User: The target is an acyltransferase from Roseobacteraceae.

Target sequence: MTLGAGSQISPTTSFANPERITAGRGLHLGAESTLWAGPAFGAIHIGNDVLMGPSVLVTAANYRFNDGQPVTSQAMDEADVVIGDDVWLGARALVMPGVTIGDGAIIAAGAVVTKDIPAFAIAAGVPAKVVGERRLESA

Starting minibinder: LNAEITMSEELFNEFVARAFEIAAEPPESPELPEVELELKVRFLGGTPGNFRMQMKLSARQIAKLERLLEETAREAEAEQQ

Here is the predicted structure of the unmutated complex.
Amino acid sequence: MTLGAGSQISPTTSFANPERITAGRGLHLGAESTLWAGPAFGAIHIGNDVLMGPSVLVTAANYRFNDGQPVTSQAMDEADVVIGDDVWLGARALVMPGVTIGDGAIIAAGAVVTKDIPAFAIAAGVPAKVVGERRLESA
Amino acid sequence: LNAEITMSEELFNEFVARAFEIAAEPPESPELPEVELELKVRFLGGTPGNFRMQMKLSARQIAKLERLLEETAREAEAEQQ
Repeated sequence: MTLGAGSQISPTTSFANPERITAGRGLHLGAESTLWAGPAFGAIHIGNDVLMGPSVLVTAANYRFNDGQPVTSQAMDEADVVIGDDVWLGARALVMPGVTIGDGAIIAAGAVVTKDIPAFAIAAGVPAKVVGERRLESA
Repeated sequence: LNAEITMSEELFNEFVARAFEIAAEPPESPELPEVELELKVRFLGGTPGNFRMQMKLSARQIAKLERLLEETAREAEAEQQ
């Protein structure tokens, strides 16, 4: 994992396959949060100034379940997760493989993100839906 | 790999950065056993935590990670003087 300057990693965090994880400067990774890159190729790319609240899970891999075998014997599907700059993931948010979260987006606590979130959107719920827009004020 | 270390936030952040660098090194062989690192961290005056990494590492990477843990434990003892 590459990790930019000024980042703060809670001591209660968990990482799988960190060689496929990148983060820019100023990542704040809250207590009990988890970054699971894929075992083969699924990557997690995180921009600058991202805040992850407690108990966030980001995964670039999921098990398959329809190949006719017990689920513990099935292979994984892997797809990259991309999180832009200045994103806030609220406590207990879950980000699924293949999702892109645009710059400046806000993910509400407890949201399950299964599809891309536009830049500066506010998304909430299970599954997450856009419910508003982040307002940028002039200095 | 398991350890329990009382240390400063600064030392913990240094350990994490160096552990990630080791994990990112190109392996010298195709045989990469699964490795789980569990570090029980206690900050001075703080609540203990469990830091975990799960990865596939070569024998050289495992040896480097083991040395990093030993060095970190020694530095942590020095911090408590």

All structures and binding outcomes here are computed, not measured.

What does Val41Trp do, in the binder's second strand?

Reply: Val41 has no reliable contacts, since the starting design has no well-defined docking position. Predicted binding is weaker with tryptophan. This variant is also unplaced, so contacts offer no explanation.

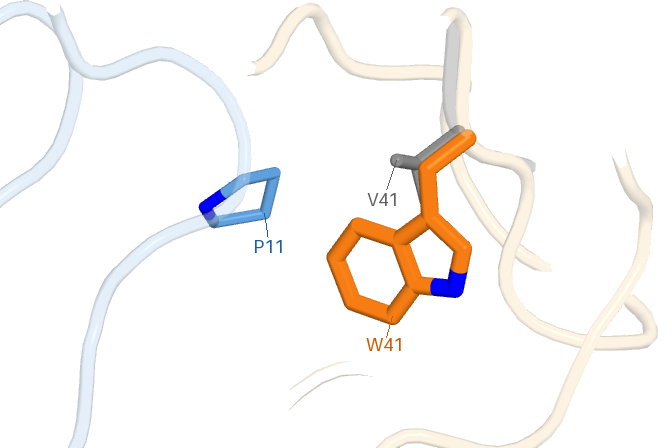
Val41Trp near target Pro11, with the old side chain gray, the new one orange and target residues blue. The close-ups each come from a single predicted structure, whose polar contacts are dashed; the discussion ignores those that don't recur across predictions.

User: What about Arg52Ile/Gln54Pro, in the third strand?

Reply: Neither original residue has a known partner. The pair is predicted to impair binding, and docking stays uncertain. Proline lacks the backbone NH used in strand pairing, which may matter, but the substitutions are not separated.

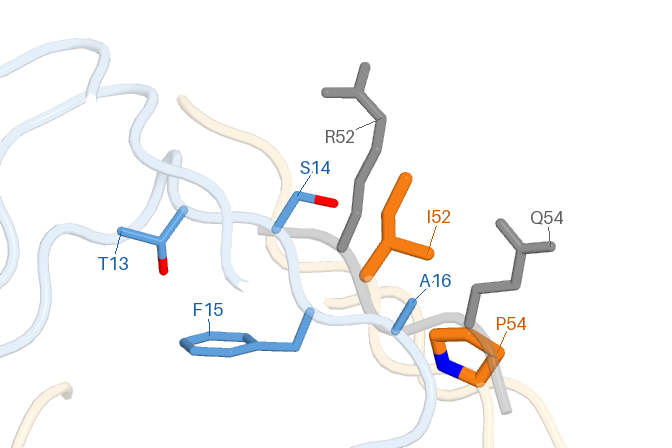
Arg52Ile/Gln54Pro with target Thr13, Ser14, Phe15 and Ala16.

User: And Asn13Gln, in the first helix?

Reply: Asn13 likewise has no dependable contacts. Predicted affinity increases, and this variant becomes the working design. Gln13 rests against target Gln8 and hydrogen-bonds to the backbone of target Ile9. The extra methylene probably brings its amide within reach.

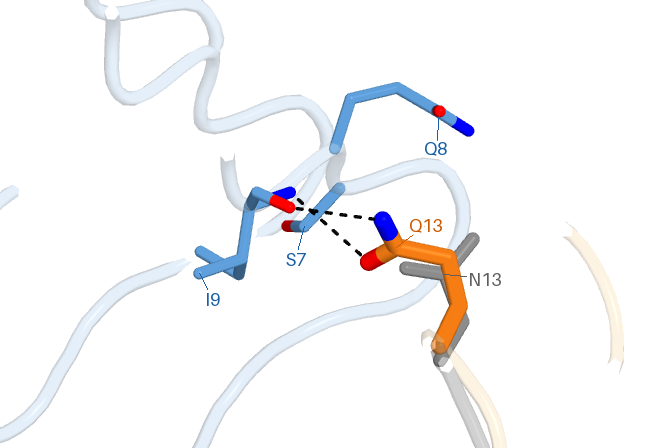
Asn13Gln with target Ser7, Gln8 and Ile9.

User: What happens with Gly45Asp?

Reply: Gly45 lies in a binder loop without lasting target contact. The result is a large predicted gain, so Asp45 is kept. It makes no lasting contact either, but the binder's Asn50 gains a backbone hydrogen bond to target Thr12. A less flexible loop may help position the neighboring strand.

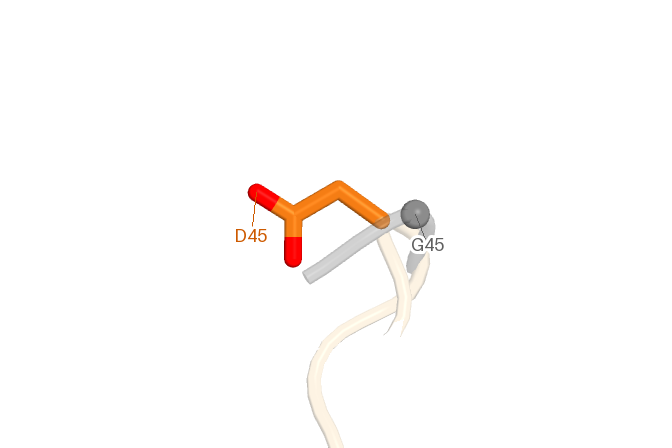
Gly45Asp, with no target residue close enough to draw.

User: How does Asn50Lys fare?

Reply: Asn50, in the third strand, forms backbone hydrogen bonds with target Pro11, Thr12 and Thr13. Predicted binding is much weaker. Lys50 keeps those bonds, but the binder's Phe20 loses its backbone bond to target Met1. The long, charged side chain may shift the binder, though local contacts show no cause.

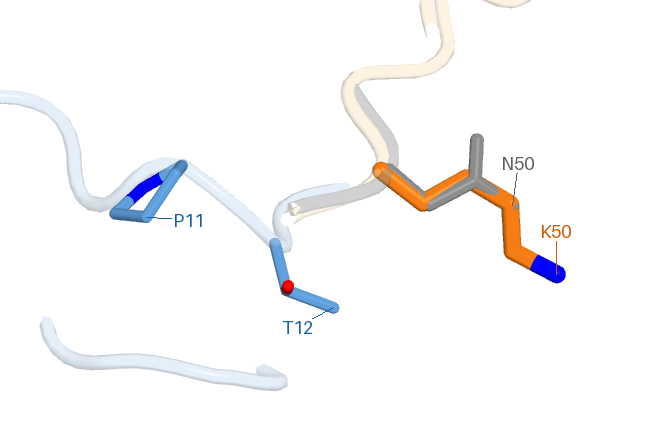
Asn50Lys with target Pro11 and Thr12.

User: And Phe20Leu/Asn50Val?

Reply: Phe20, in the first helix, lies against target Met1, Leu3, Phe15 and Pro18 and bonds to the Met1 backbone; Asn50 bonds as before. Together the substitutions give a large predicted loss. Leu20 keeps the same partners, while Val50 loses the bond to target Pro11. Either could be responsible.

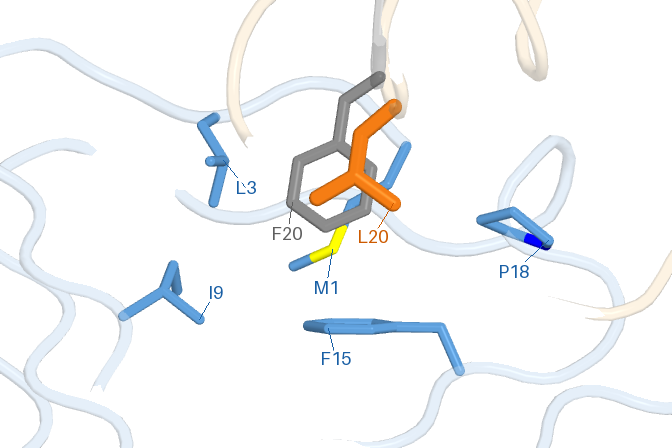
Phe20Leu with target Met1, Leu3, Ile9, Phe15 and Pro18.

User: What does Phe20Val do alone?

Reply: It replaces the ring covering that hydrophobic patch. Predicted affinity decreases sharply, and the binder no longer docks in a defined way. Valine is probably too small to span the patch.

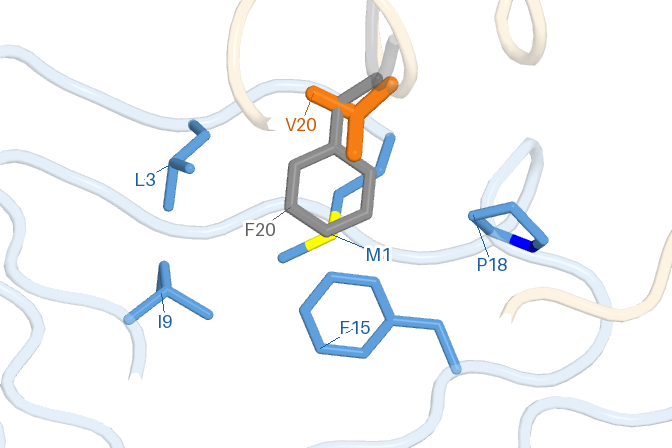
Phe20Val with target Met1, Leu3, Ile9, Phe15 and Pro18.

User: What about Glu9Asp, in the first helix?

Reply: Glu9 only grazes target Gln8. The substitution is predicted to impair binding severely. Asp9 grazes the same residue, so contacts do not explain this; aspartate's poorer helix propensity might.

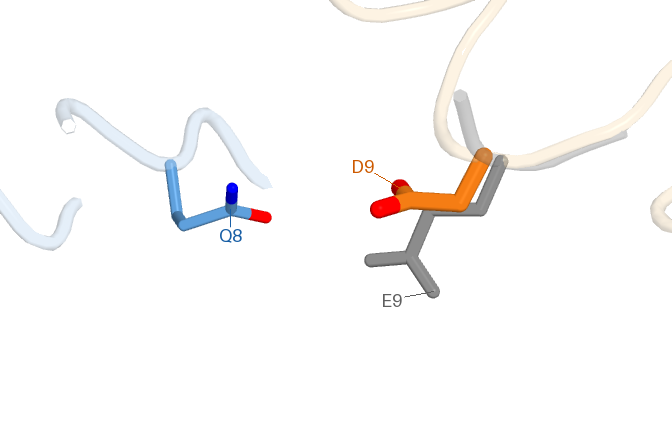
Glu9Asp with target Gln8.

User: And Glu21Asp/Phe43Leu?

Reply: Glu21, in the first helix, brushes target Met1, and Phe43, in the second strand, sits against target Pro11. Predicted binding is stronger, and both join the working design. Asp21 still brushes Met1, while Leu43 touches Pro11 only lightly. The contacts reveal no reason, and neither substitution can be credited alone.

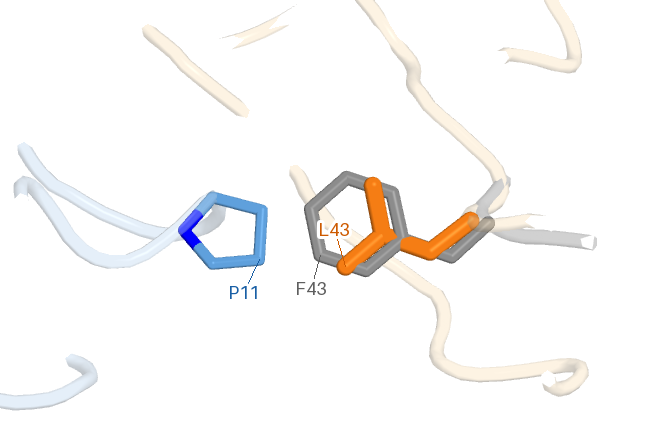
Phe43Leu with target Pro11.

User: How does Met53Gln turn out?

Reply: Met53, in the third strand, leans on target Phe15. There is a large predicted loss, with no reliable docking position left. A polar amide probably suits that aromatic surface less than methionine's nonpolar chain.

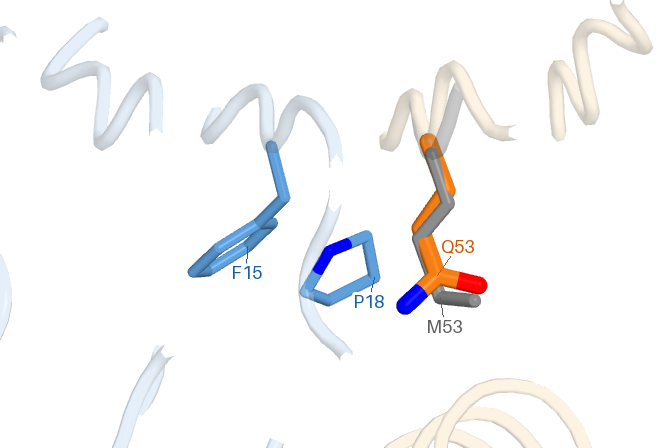
Met53Gln with target Phe15 and Pro18.

User: What about Thr47Ile?

Reply: Thr47, in the same strand, just reaches target Pro11. Predicted binding is far weaker. Ile47 has no persistent contact, and although the binder's Met53 gains target Pro18, Asn50 loses its bonds to target Thr12 and Thr13. This suggests disturbed strand pairing.

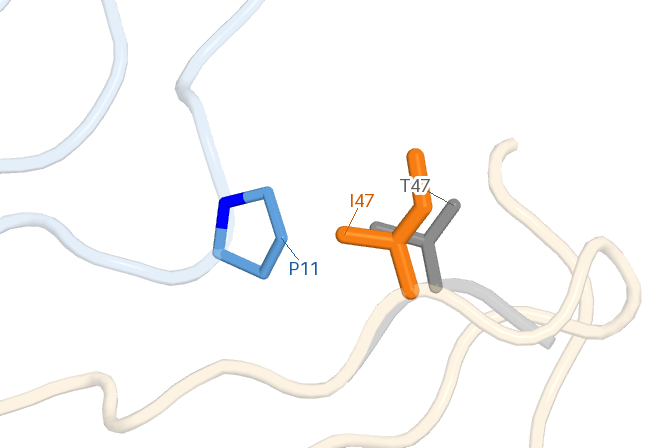
Thr47Ile with target Pro11.

User: And Asn50Ser?

Reply: Asn50 still bonds to target Pro11, Thr12 and Thr13. Predicted affinity is essentially unchanged, and the working design keeps asparagine. Ser50 preserves these bonds, presumably because they use its backbone, though the binder's Met53 slips off target Phe15.

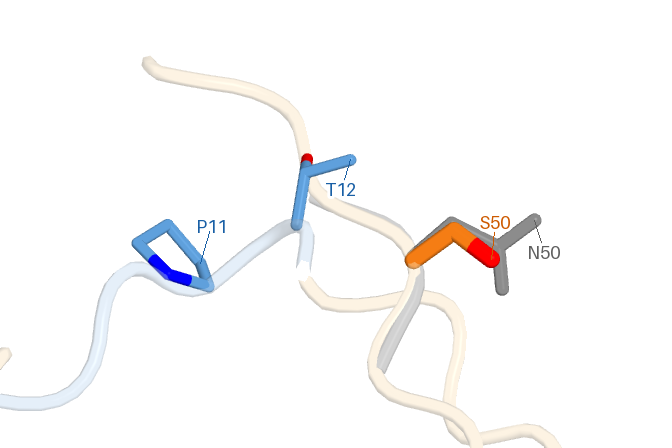
Asn50Ser with target Pro11 and Thr12.

User: What does Glu9Lys do?

Reply: The binder's Glu9 now skims target Ile9. The substitution is predicted to improve binding and is carried forward. Lys9 only skims target Gln8, but the binder's Phe20 trades target Met1 for Thr2 and Ile21, and its Asp21 bonds to the backbone of target Thr2. The helix seems to settle differently. Lysine and glutamate are both longer and better helix formers than aspartate, and the positive charge may help further.

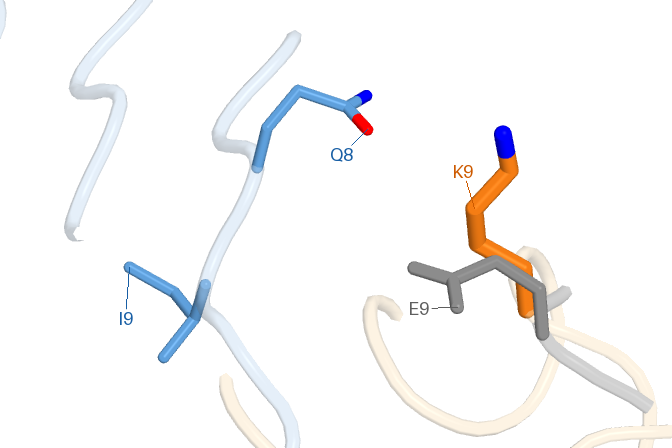
Glu9Lys with target Gln8 and Ile9.

User: And Val41Ile/Met55Leu?

Reply: Val41 rests on target Pro11, and Met55, in the third strand, on target Pro18. Predicted affinity decreases steeply. Both replacements keep those partners, but the binder loses the bonds from Asp21 to the target's Thr2 side chain and from Asn50 to target Thr12. Altered shape at either position may displace it.

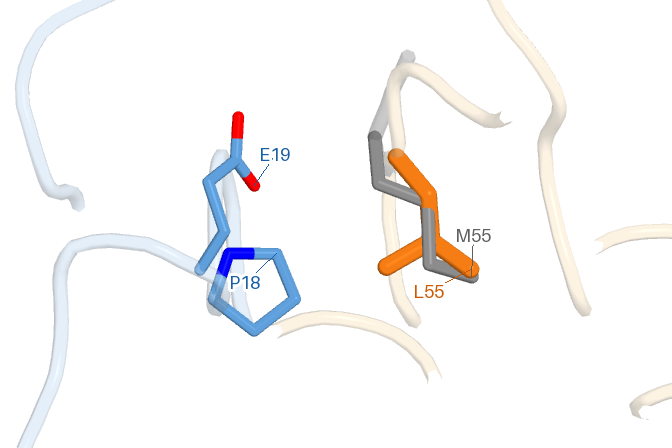
Met55Leu with target Pro18 and Glu19.

User: What about Asn50Val by itself?

Reply: Asn50 now bonds through its backbone to target Pro11 and Thr12. Predicted binding stays about level, so asparagine remains. Val50 keeps these bonds and adds target Thr13, while the binder's Asp21 meets target Met1. This points to Phe20Leu as the likelier problem in the earlier pair, although the working design has since changed.

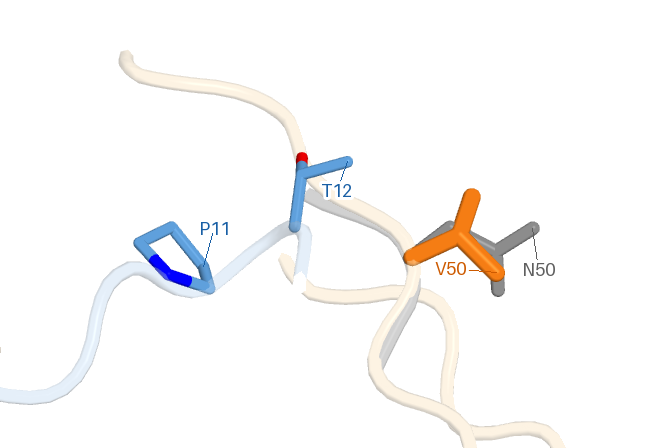
Asn50Val with target Pro11 and Thr12.

User: How does Asp21Leu/Leu43Ala do?

Reply: Asp21 hydrogen-bonds to the backbone and side chain of target Thr2, and Leu43 now lies against target Pro11. The pair brings a large predicted loss. Neither replacement holds a contact; the binder's Phe20 also loses target Thr2 and Ile21, and its Ala23 loses target Pro18. Leucine's side chain cannot hydrogen-bond and alanine has little reach, so both may contribute.

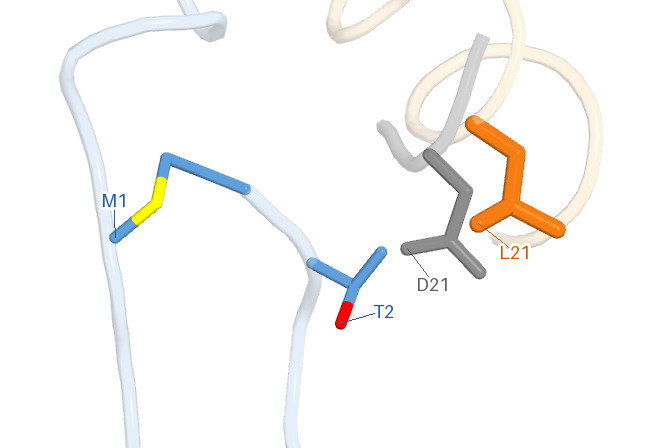
Asp21Leu with target Met1 and Thr2.

User: And Phe12Ile, in the first helix?

Reply: Phe12 covers target Ser10 and Pro11. Predicted binding is much weaker. Ile12 reaches only Pro11, and the binder's Asp21 loses its bond to the backbone of target Thr2, though Gln54 gains target Ala16. The broad ring probably seats the helix better.

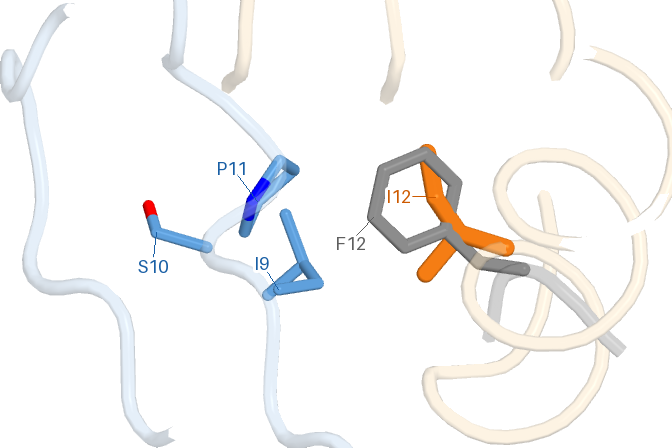
Phe12Ile with target Ile9, Ser10 and Pro11.

User: What about Phe51Met?

Reply: Phe51, in the third strand, bonds to the backbone of target Pro11 and lies against target Phe15. Predicted affinity changes little, and phenylalanine stays. Met51 keeps both interactions, so a flexible hydrophobic chain seems sufficient. Elsewhere, the binder's Gln54 gains target Ala16, while Arg52 loses side-on contact with target Ser14 and Met53 loses target Pro18.

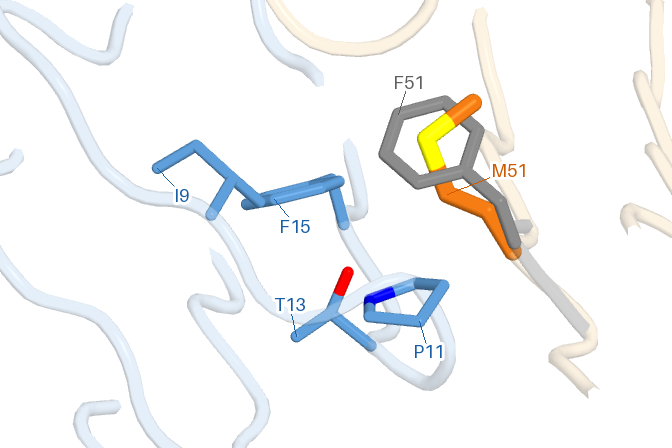
Phe51Met with target Ile9, Pro11, Thr13 and Phe15.

User: Which design comes out best?

Reply: The working design, carrying Glu9Lys/Asn13Gln/Glu21Asp/Phe43Leu/Gly45Asp. Its predicted binding is far stronger than the starting design's, and its interface is modelled with confidence.

Final sequence: LNAEITMSKELFQEFVARAFDIAAEPPESPELPEVELELKVRLLDGTPGNFRMQMKLSARQIAKLERLLEETAREAEAEQQ

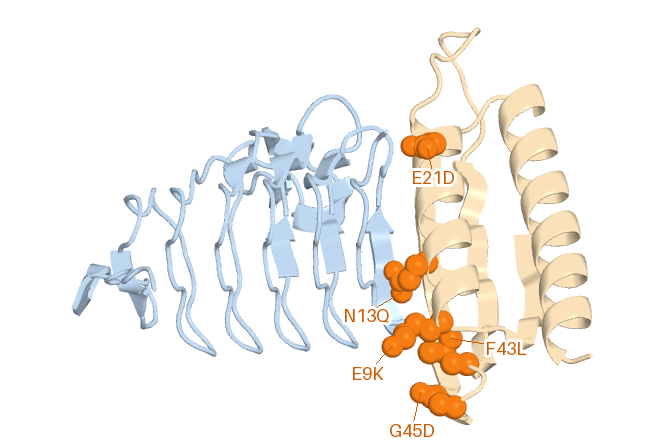
The final complex, with the target pale blue, the binder pale orange and side chains differing from the start as orange spheres.

User: What does this target want from a binder?

Reply: The predictions favor a strand that pairs with the target's backbone from Pro11 to Asn17, here through binder positions 50, 51, 52 and 54. Position 50 accepts asparagine, serine or valine, but not lysine.

They also favor hydrophobic cover: Phe12, Val41 and Leu43 on target Pro11; phenylalanine or methionine at 51 on target Phe15; Met53 on target Phe15 and Pro18; and Met55 on target Pro18. From the helix, Val16 meets target Ile9, and the large ring of Phe20 spans target Thr2, Leu3, Phe15, Pro18 and Ile21.

Polar side chains hold the edges, with Gln13 bonding to target Ile9 and Asp21 to target Thr2. Lys9 and Asp45 are favored despite little or no direct contact.

The predictions argue against shrinking the binder's rings at 12 and 20, a polar amide at 53, aspartate at 9 and isoleucine at 47. Val41Ile/Met55Leu and Asp21Leu/Leu43Ala are also disfavored, though only as pairs.